Scientist: The target is a DUF86 domain-containing protein from Collinsella: MIARKSDGLRAQEVLEAIAETNERIKAFDITEDQFLHANDVRTRALADSLLMCALRVTEEAGKLSERSQRLHPEIEWRGIIGMRNYLAHDYGNVDRSVVWDAVTMEFPAPERACRQIVSESER

The starting antibody Fv, with its heavy chain (HC) and light chain (LC) each numbered sequentially, is: VH: EVQLVQSGAEVKKPGASVKVSCKASGYTSHIRLQHWVRQAPGQGLEWIGYIMPMFREDTYRRKFQGRVTMTADTSTSTVYMELSSLRSEDTAVYYCARTSYPDKDFEFKTYWGQGTLVTVSS VL: DVQVTQSPSSLSASVGDRVTITCRSSQSEDEEPYYYYFSWYLHKPGKAPQLLIYEASKRASGVPDRFSGSGSGTDFTLTISSLQPEDFATYYCQQFGVDPWTFGQGTKVEIK

Computed backbone of the complex, before any changes:
Amino acid sequence: MIARKSDGLRAQEVLEAIAETNERIKAFDITEDQFLHANDVRTRALADSLLMCALRVTEEAGKLSERSQRLHPEIEWRGIIGMRNYLAHDYGNVDRSVVWDAVTMEFPAPERACRQIVSESER
Amino acid sequence: EVQLVQSGAEVKKPGASVKVSCKASGYTSHIRLQHWVRQAPGQGLEWIGYIMPMFREDTYRRKFQGRVTMTADTSTSTVYMELSSLRSEDTAVYYCARTSYPDKDFEFKTYWGQGTLVTVSS
Amino acid sequence: DVQVTQSPSSLSASVGDRVTITCRSSQSEDEEPYYYYFSWYLHKPGKAPQLLIYEASKRASGVPDRFSGSGSGTDFTLTISSLQPEDFATYYCQQFGVDPWTFGQGTKVEIK
């Protein structure tokens, strides 16, 4: 018997991945300009790690139930799925500006939605 | 604040093509859709389709399938809608449009270009 | 395809009148979440459409409180409690969500 993952559990994973992106940016203490243009090993390591976090965010958010998605019209769900596909299919050549924009500007709305989903799952 | 600025009016003959541009300025989101809507004289608003500029995913209303192509130039934050095999009934004002939910206010916002008049006449 | 039928197609009214416009979606009665995908727009010649109401009942920023929206299931209503001179325009309901954006055919509100 395999229990399916609930929306509450998926939303919690989304929140954890977003928190991790923020912690890594802070720990690396890197500016946007450095992230976009520097090519040292440290910057490449951060870019790879944020890509994996972004992939986790978009994968888990895109797997939320149709009902949960419809309750959150503020989220462009087709865009979440499109980003996941982009990140998954070309991650070795992903544009760093897309990764940076995702983690700094795109994820706050999914984060807020997932906090509501977790709250609702706790009754 | 997002602003959408469209290319200028065009006059075309039947059978030609037209390509309308829509440049976004201000904050732009990679996951938001860029829609196109038209209004023919004396008619209501008619949705044509959308594109996700970065991800190259597009969707068109069935009646426009095969005649419309949407493309994007992400380096200039510009999307294009090309309509081919023009007919007189394609005479309309064409709008680009985008939606957003700014995180700060939780408020749904819509942004519309100023409109581009395309006239198809013999 | 989803169809959105708007009523009436036109009406004449005086400043101060209460105006009611309705829309009905052809979407099957699925779940209440379609309520969240319903919007109302105002459109004047030569200008871009202006959002009035989103999520069926929430006023957009800067929209006067004389505009209100309501609805459930497949039936949605825009009400202007006291019509003002600047409110003479064409109004559109819109449903979106999965796809496509679907507009009602419009309601032209004219001065009597």

Colleague: Every structure and binding outcome here is predicted, not measured.

Scientist: Would the HC F55M, LC D99E mutant bind less well than its parent, the starting design?

Colleague: Yes, far less well, by prediction. HC Phe55 rests against the target's helical Gly82, Met83 and Tyr86, while LC Asp99 forms a salt bridge with target Arg78. Methionine lacks the ring and glutamate lengthens the acid. Either could matter, but the mutant has no reliable pose to inspect.

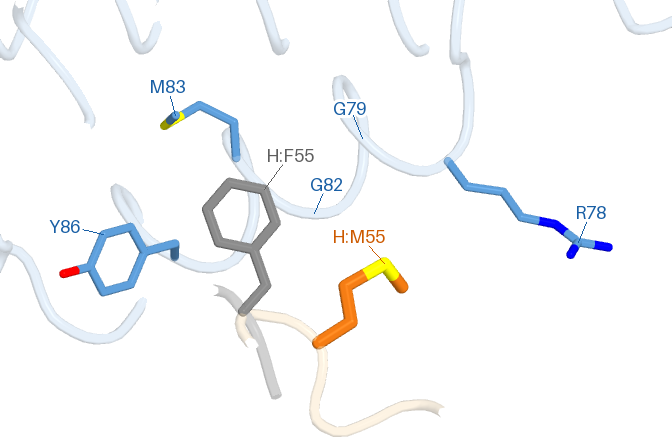
HC F55M, old side chain gray and new orange, with target Gly82, Met83 and Tyr86 in blue. Only one of the repeated predictions is pictured each time, with dashes for its possible hydrogen bonds; some don't hold up in repeat predictions, and the text doesn't count them.

Scientist: Is binding worse or better with HC S29Y and LC V98D?

Colleague: Much worse in the model, which cannot place the antibody confidently. HC Ser29 hydrogen-bonds to target Glu106, where tyrosine may be too bulky. LC Val98 only grazes target Arg78, and offering an acid there does not rescue the pair.

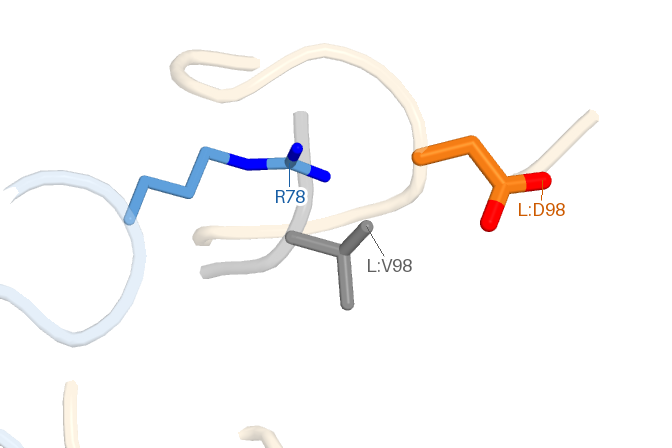
LC V98D near target Arg78, overlaid on the parent's pose.

Scientist: Do HC D103T and LC Y37E tighten or loosen the modelled complex?

Colleague: They loosen it greatly, leaving the predicted pose uncertain. Threonine cannot keep HC Asp103's salt bridge to target Arg112. LC Tyr37 hydrogen-bonds to the target's Gln69 backbone and lies against Arg70 and Pro73, packing that glutamate probably cannot reproduce.

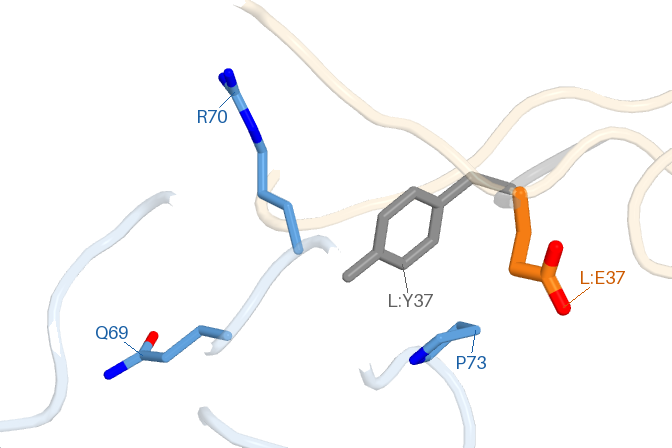
LC Y37E with target Gln69, Arg70 and Pro73, overlaid on the parent's pose.

Scientist: Do HC L33D and LC E31R leave binding intact?

Colleague: No, predicted binding is badly impaired. HC Leu33 touches target Glu76, and LC Glu31 pairs with target Arg70. Both replacements would bring like charges together, though without a dependable pose, repulsion is only an inference.

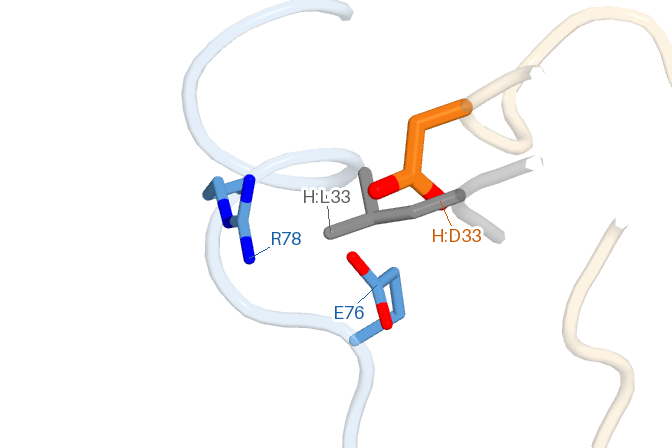
HC L33D beside target Glu76 and Arg78.

Scientist: Would a mutant with HC H30Y and LC D99Q bind less well?

Colleague: Yes, it is predicted to bind far less well, with no settled pose. HC His30 contacts target Val98 and hydrogen-bonds to Asp101 and, through its own backbone, Glu106. Tyrosine may upset that network, while LC Gln99 lacks the charge that pairs with target Arg78.

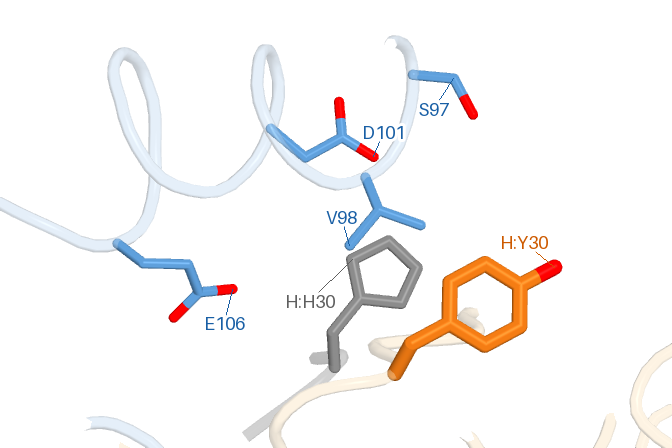
HC H30Y with target Val98, Asp101 and Glu106.

Scientist: Is binding worse or better with HC L33R, Y50Q and P102W?

Colleague: Far worse, as computed. In the parent, HC Leu33 meets target Glu76, HC Tyr50 lies against target Arg78, and HC Pro102 has no lasting contact. Lost packing or an altered loop might outweigh any attraction between the new arginine and Glu76, but no trustworthy pose emerges.

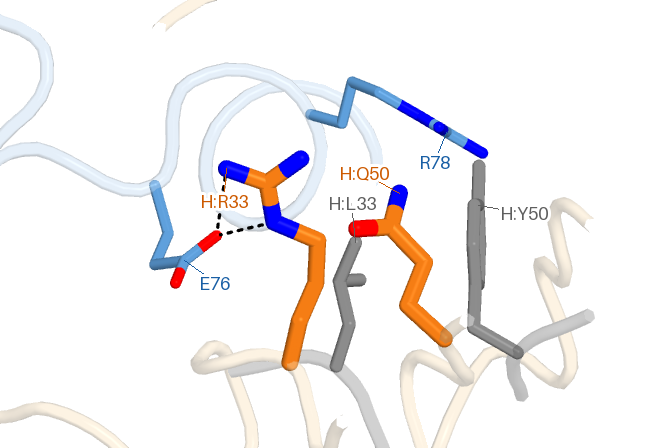
HC L33R and Y50Q beside target Glu76 and Arg78.

Scientist: Do HC I31Q and LC D99L tighten or loosen the complex?

Colleague: They loosen the modelled complex sharply, leaving its arrangement unclear. HC Ile31 nestles against target Gly79, Met83 and Glu106, a partly nonpolar patch that may suit glutamine poorly. Leucine at LC 99 also forfeits the salt bridge to target Arg78.

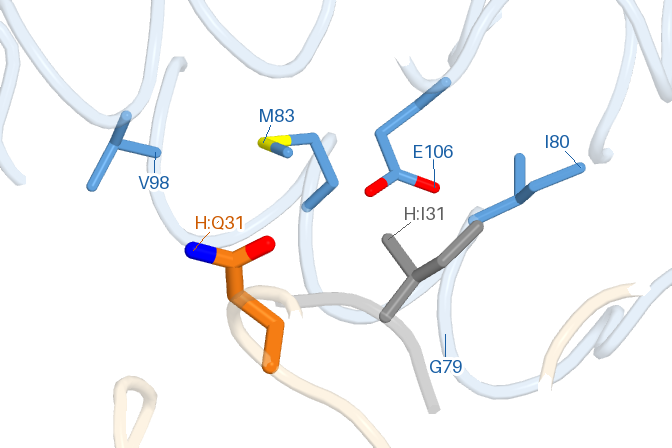
HC I31Q among target Gly79, Met83 and Glu106.

Scientist: Does binding survive HC I31Y with LC E31Y and E55N?

Colleague: No, it suffers heavily in the prediction, which finds no convincing pose. Tyrosine may crowd the spot HC Ile31 fills, and replacing LC Glu31 removes a charged partner of target Arg70. LC Glu55 only brushes target Pro73, but its share cannot be separated.

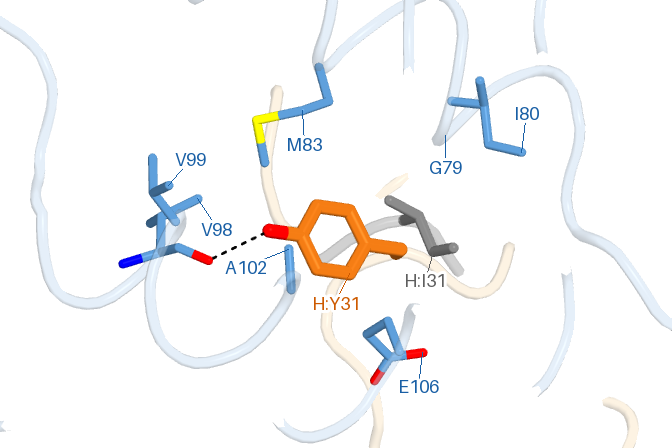
HC I31Y among target Gly79, Met83 and Glu106.

Scientist: Would the HC K104P, LC P33V mutant bind less well than the parent?

Colleague: No, it is predicted to bind far better, and becomes the parent. LC Pro33 skims target Arg67 and Leu71, whereas valine settles against Arg70 and Leu71. LC Asp30 gains a salt bridge to target Arg67, and LC Gly97 a backbone hydrogen bond to Arg70, although HC Arg32 loses its bonds to target Glu74 and Glu76. Neither residue at HC 104 contacts the target steadily, but proline might stiffen that loop, so either replacement could contribute.

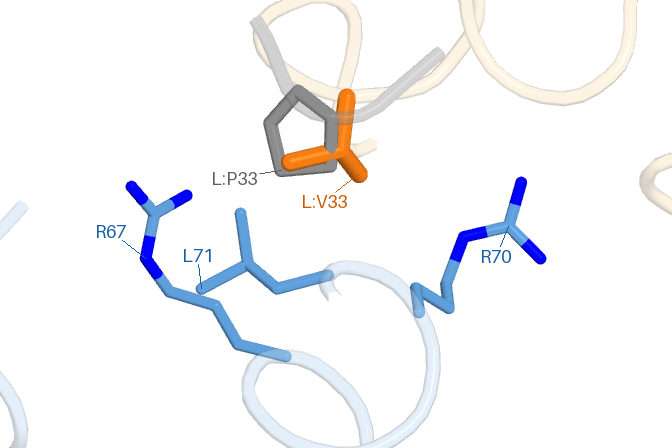
LC P33V with target Arg67, Arg70 and Leu71.

Scientist: Is binding worse or better with HC M54L and Y101V?

Colleague: Much worse, by prediction. HC Leu54 keeps methionine's contact with target Val98 and adds Tyr86, but HC Val101 loses tyrosine's packing against target Pro73 and Glu74. Neighbours rearrange, bringing LC Glu55 near the like-charged Glu74. That combination may be costly, though neither replacement is isolated.

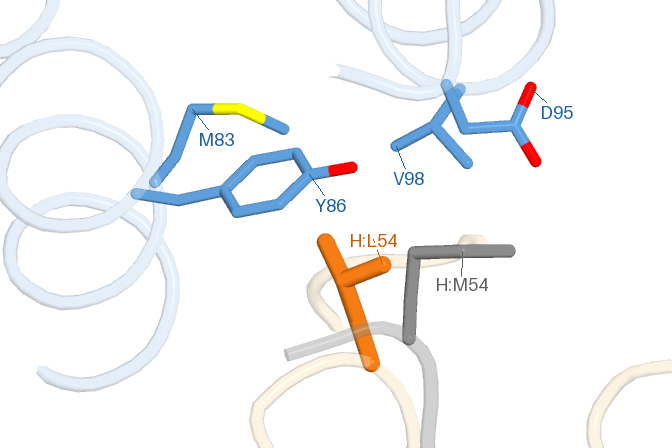
HC M54L with target Met83, Tyr86 and Val98.

Scientist: Do HC S29N and Y101W tighten or loosen the complex?

Colleague: They loosen it greatly in the model. HC Asn29 loses serine's hydrogen bond to target Glu106, and HC Trp101 trades tyrosine's packing for glancing contacts. HC His30 also lets go of target Asp101, and HC Ile31 of Gly79, suggesting that the first heavy-chain loop is unseated.

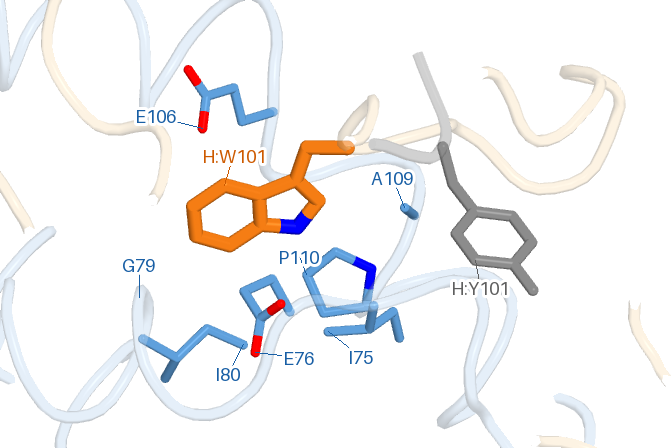
HC Y101W near target Ile75, Glu106 and Ala109, with the parent overlaid on the mutant's pose.

Scientist: Do HC R32H and T99K leave binding intact?

Colleague: No, they impair predicted binding. HC Arg32 only just reaches target Glu76 in this parent, while HC Thr99 and both new residues make no consistent contact. The contacts do not explain the loss.

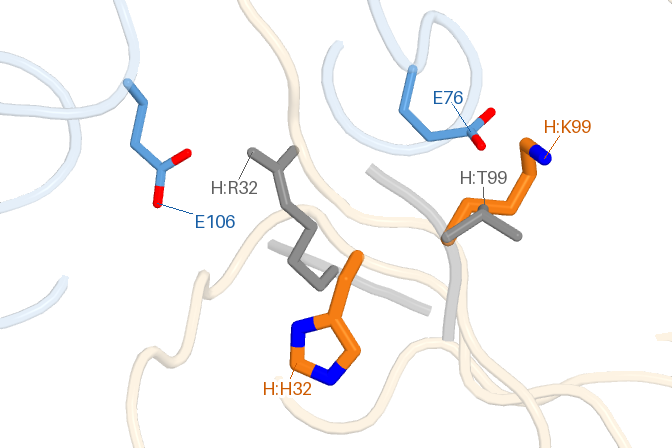
HC R32H and T99K with target Glu76 and Glu106.

Scientist: Would HC Y101V with LC Y36K bind less well?

Colleague: No, about as well in the model, so the parent stays. HC Val101 again gives up target Pro73 and Glu74. LC Lys36 preserves tyrosine's packing against target Leu71 and Pro73 and adds a hydrogen bond to the Leu71 backbone. That and new heavy-chain contacts may compensate; in this setting, HC Tyr101 is dispensable.

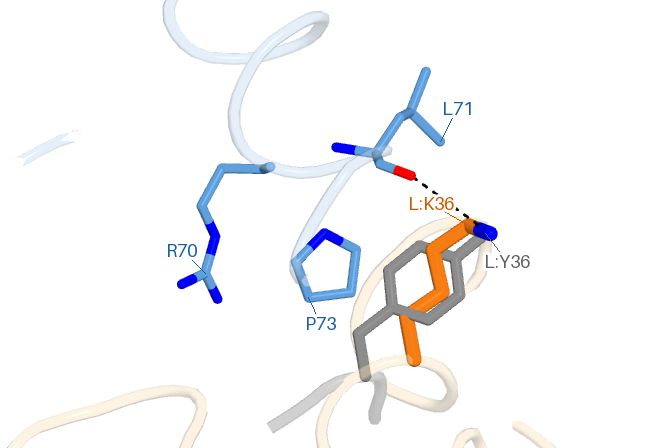
LC Y36K beside target Arg70, Leu71 and Pro73.

Scientist: Is binding worse or better with LC E55R and G97Y?

Colleague: Neither; predicted binding is about the same, and the pair is not kept. LC Arg55 turns a faint touch on target Pro73 into packing and forms a salt bridge with Glu74. LC Tyr97 keeps glycine's backbone bond to target Arg70 and leans on it too. Losing the bridge from LC Asp30 to target Arg67 may offset these gains.

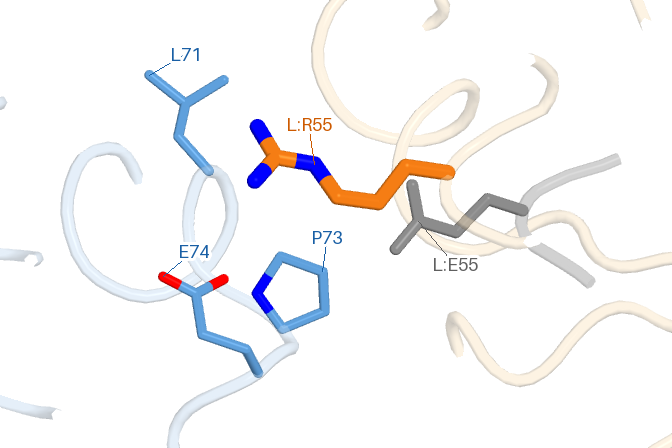
LC E55R near target Pro73 and Glu74.

Scientist: Do HC M52D and F55L with LC E55Y tighten or loosen the complex?

Colleague: The computed complex is far looser, with no clear pose. HC Met52 lies along target Arg78, where aspartate may be too short or polar despite its opposite charge. HC Phe55's ring also disappears from beside target Gly82, Met83 and Tyr86. The effect at LC 55, on the fringe by target Pro73, is unknown.

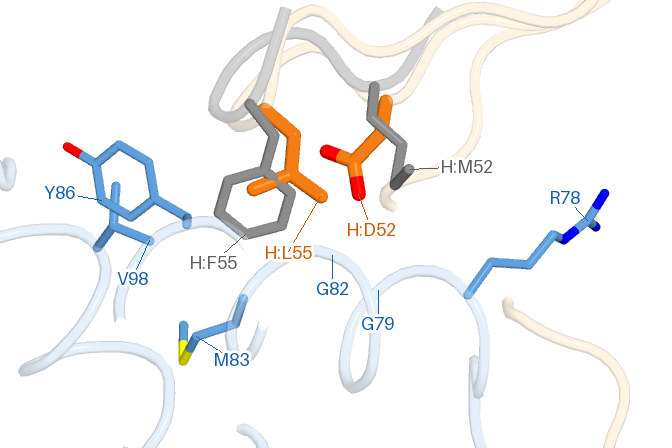
HC F55L and M52D with target Arg78, Gly82, Met83 and Tyr86, overlaid on the parent's pose.

Scientist: Do HC I31L and M54L with LC Y36K leave binding intact?

Colleague: Yes, and they improve predicted binding, making this the new parent. HC Leu31 keeps target Gly79 and Glu106 and reaches Met83, which isoleucine no longer packs against in the parent. HC Leu54 retains target Val98, and LC Lys36 retains Leu71 and Pro73. LC Glu29 gains a salt bridge to target Arg70, and HC Arg32 bonds to the Glu74 backbone again. Better nonpolar fit is plausible, but no single replacement earns the credit.

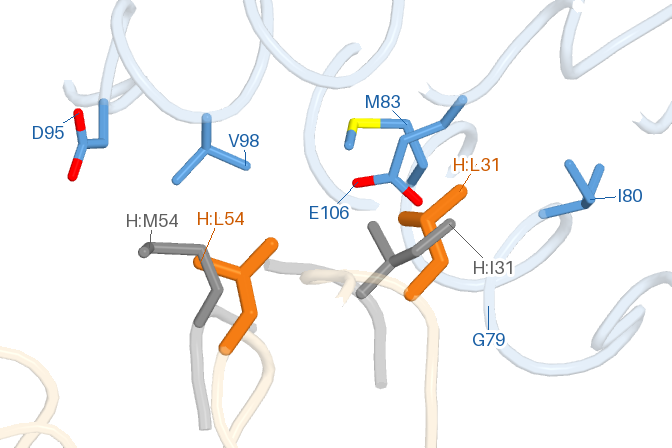
HC I31L and M54L with target Gly79, Met83, Val98 and Glu106.

Scientist: Would the HC M52L, F55N mutant bind less well than that parent?

Colleague: No, it is expected to bind better, and both replacements are kept. HC 52 shifts from target Arg78 and Gly79 to Gly79 and Gly82. HC Asn55 exchanges the ring's packing for a hydrogen bond to the target's Gly82 backbone, while HC Leu54 picks up Met83. Glycine leaves its backbone accessible, so a small polar residue may suit it when neighbouring leucines supply the packing.

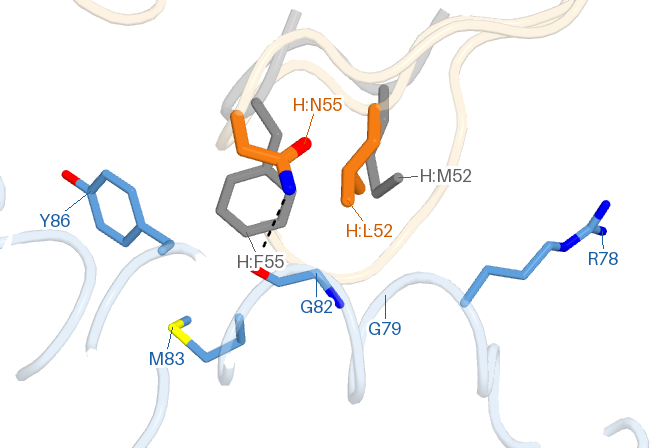
HC F55N and M52L with target Gly79, Gly82 and Met83.

Scientist: Which design is best overall?

Colleague: That last mutant, predicted to bind far better than the start, with a confidently modelled interface. It carries HC I31L, M52L, M54L, F55N and K104P, plus LC P33V and Y36K: VH: EVQLVQSGAEVKKPGASVKVSCKASGYTSHLRLQHWVRQAPGQGLEWIGYILPLNREDTYRRKFQGRVTMTADTSTSTVYMELSSLRSEDTAVYYCARTSYPDPDFEFKTYWGQGTLVTVSS VL: DVQVTQSPSSLSASVGDRVTITCRSSQSEDEEVYYKYFSWYLHKPGKAPQLLIYEASKRASGVPDRFSGSGSGTDFTLTISSLQPEDFATYYCQQFGVDPWTFGQGTKVEIK

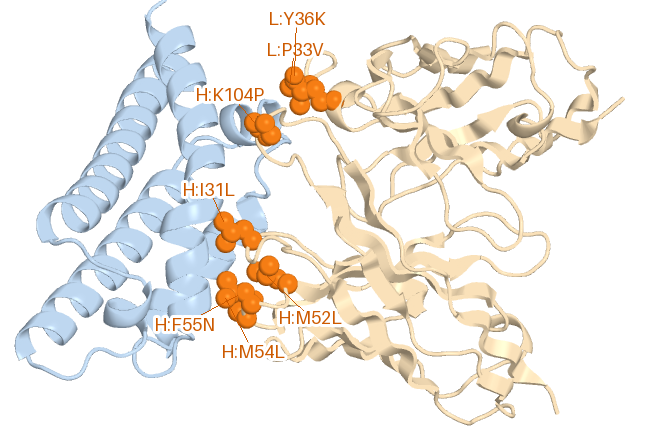
The final complex, target pale blue and binder pale orange, with side chains that differ from the start as orange spheres.

Scientist: What does this target want from a binder?

Colleague: The predictions favor leucines at HC 31, 52 and 54 over the target's Gly79, Gly82, Met83 and Tyr86, with HC Asn55 bonding to the backbone. They favor hydrogen-bonding HC Ser29 and His30 at the target's Asp101 and Glu106 patch, and HC Leu33, HC Tyr50 and LC Asp99 around target Arg78. Across the target's Arg67 to Pro73 stretch, they favor acids at LC 29 and 30, with packing from LC Val33, Lys36 and Tyr37. Proline at HC 104 may help indirectly.

They argue against facing like charges, enlarging HC 29 or 30, placing polar or aromatic residues at HC 31, charging HC 33, or replacing LC Asp99. Extra contacts alone do not guarantee better predicted binding, and because every mutant combines replacements, each single-position preference remains an inference.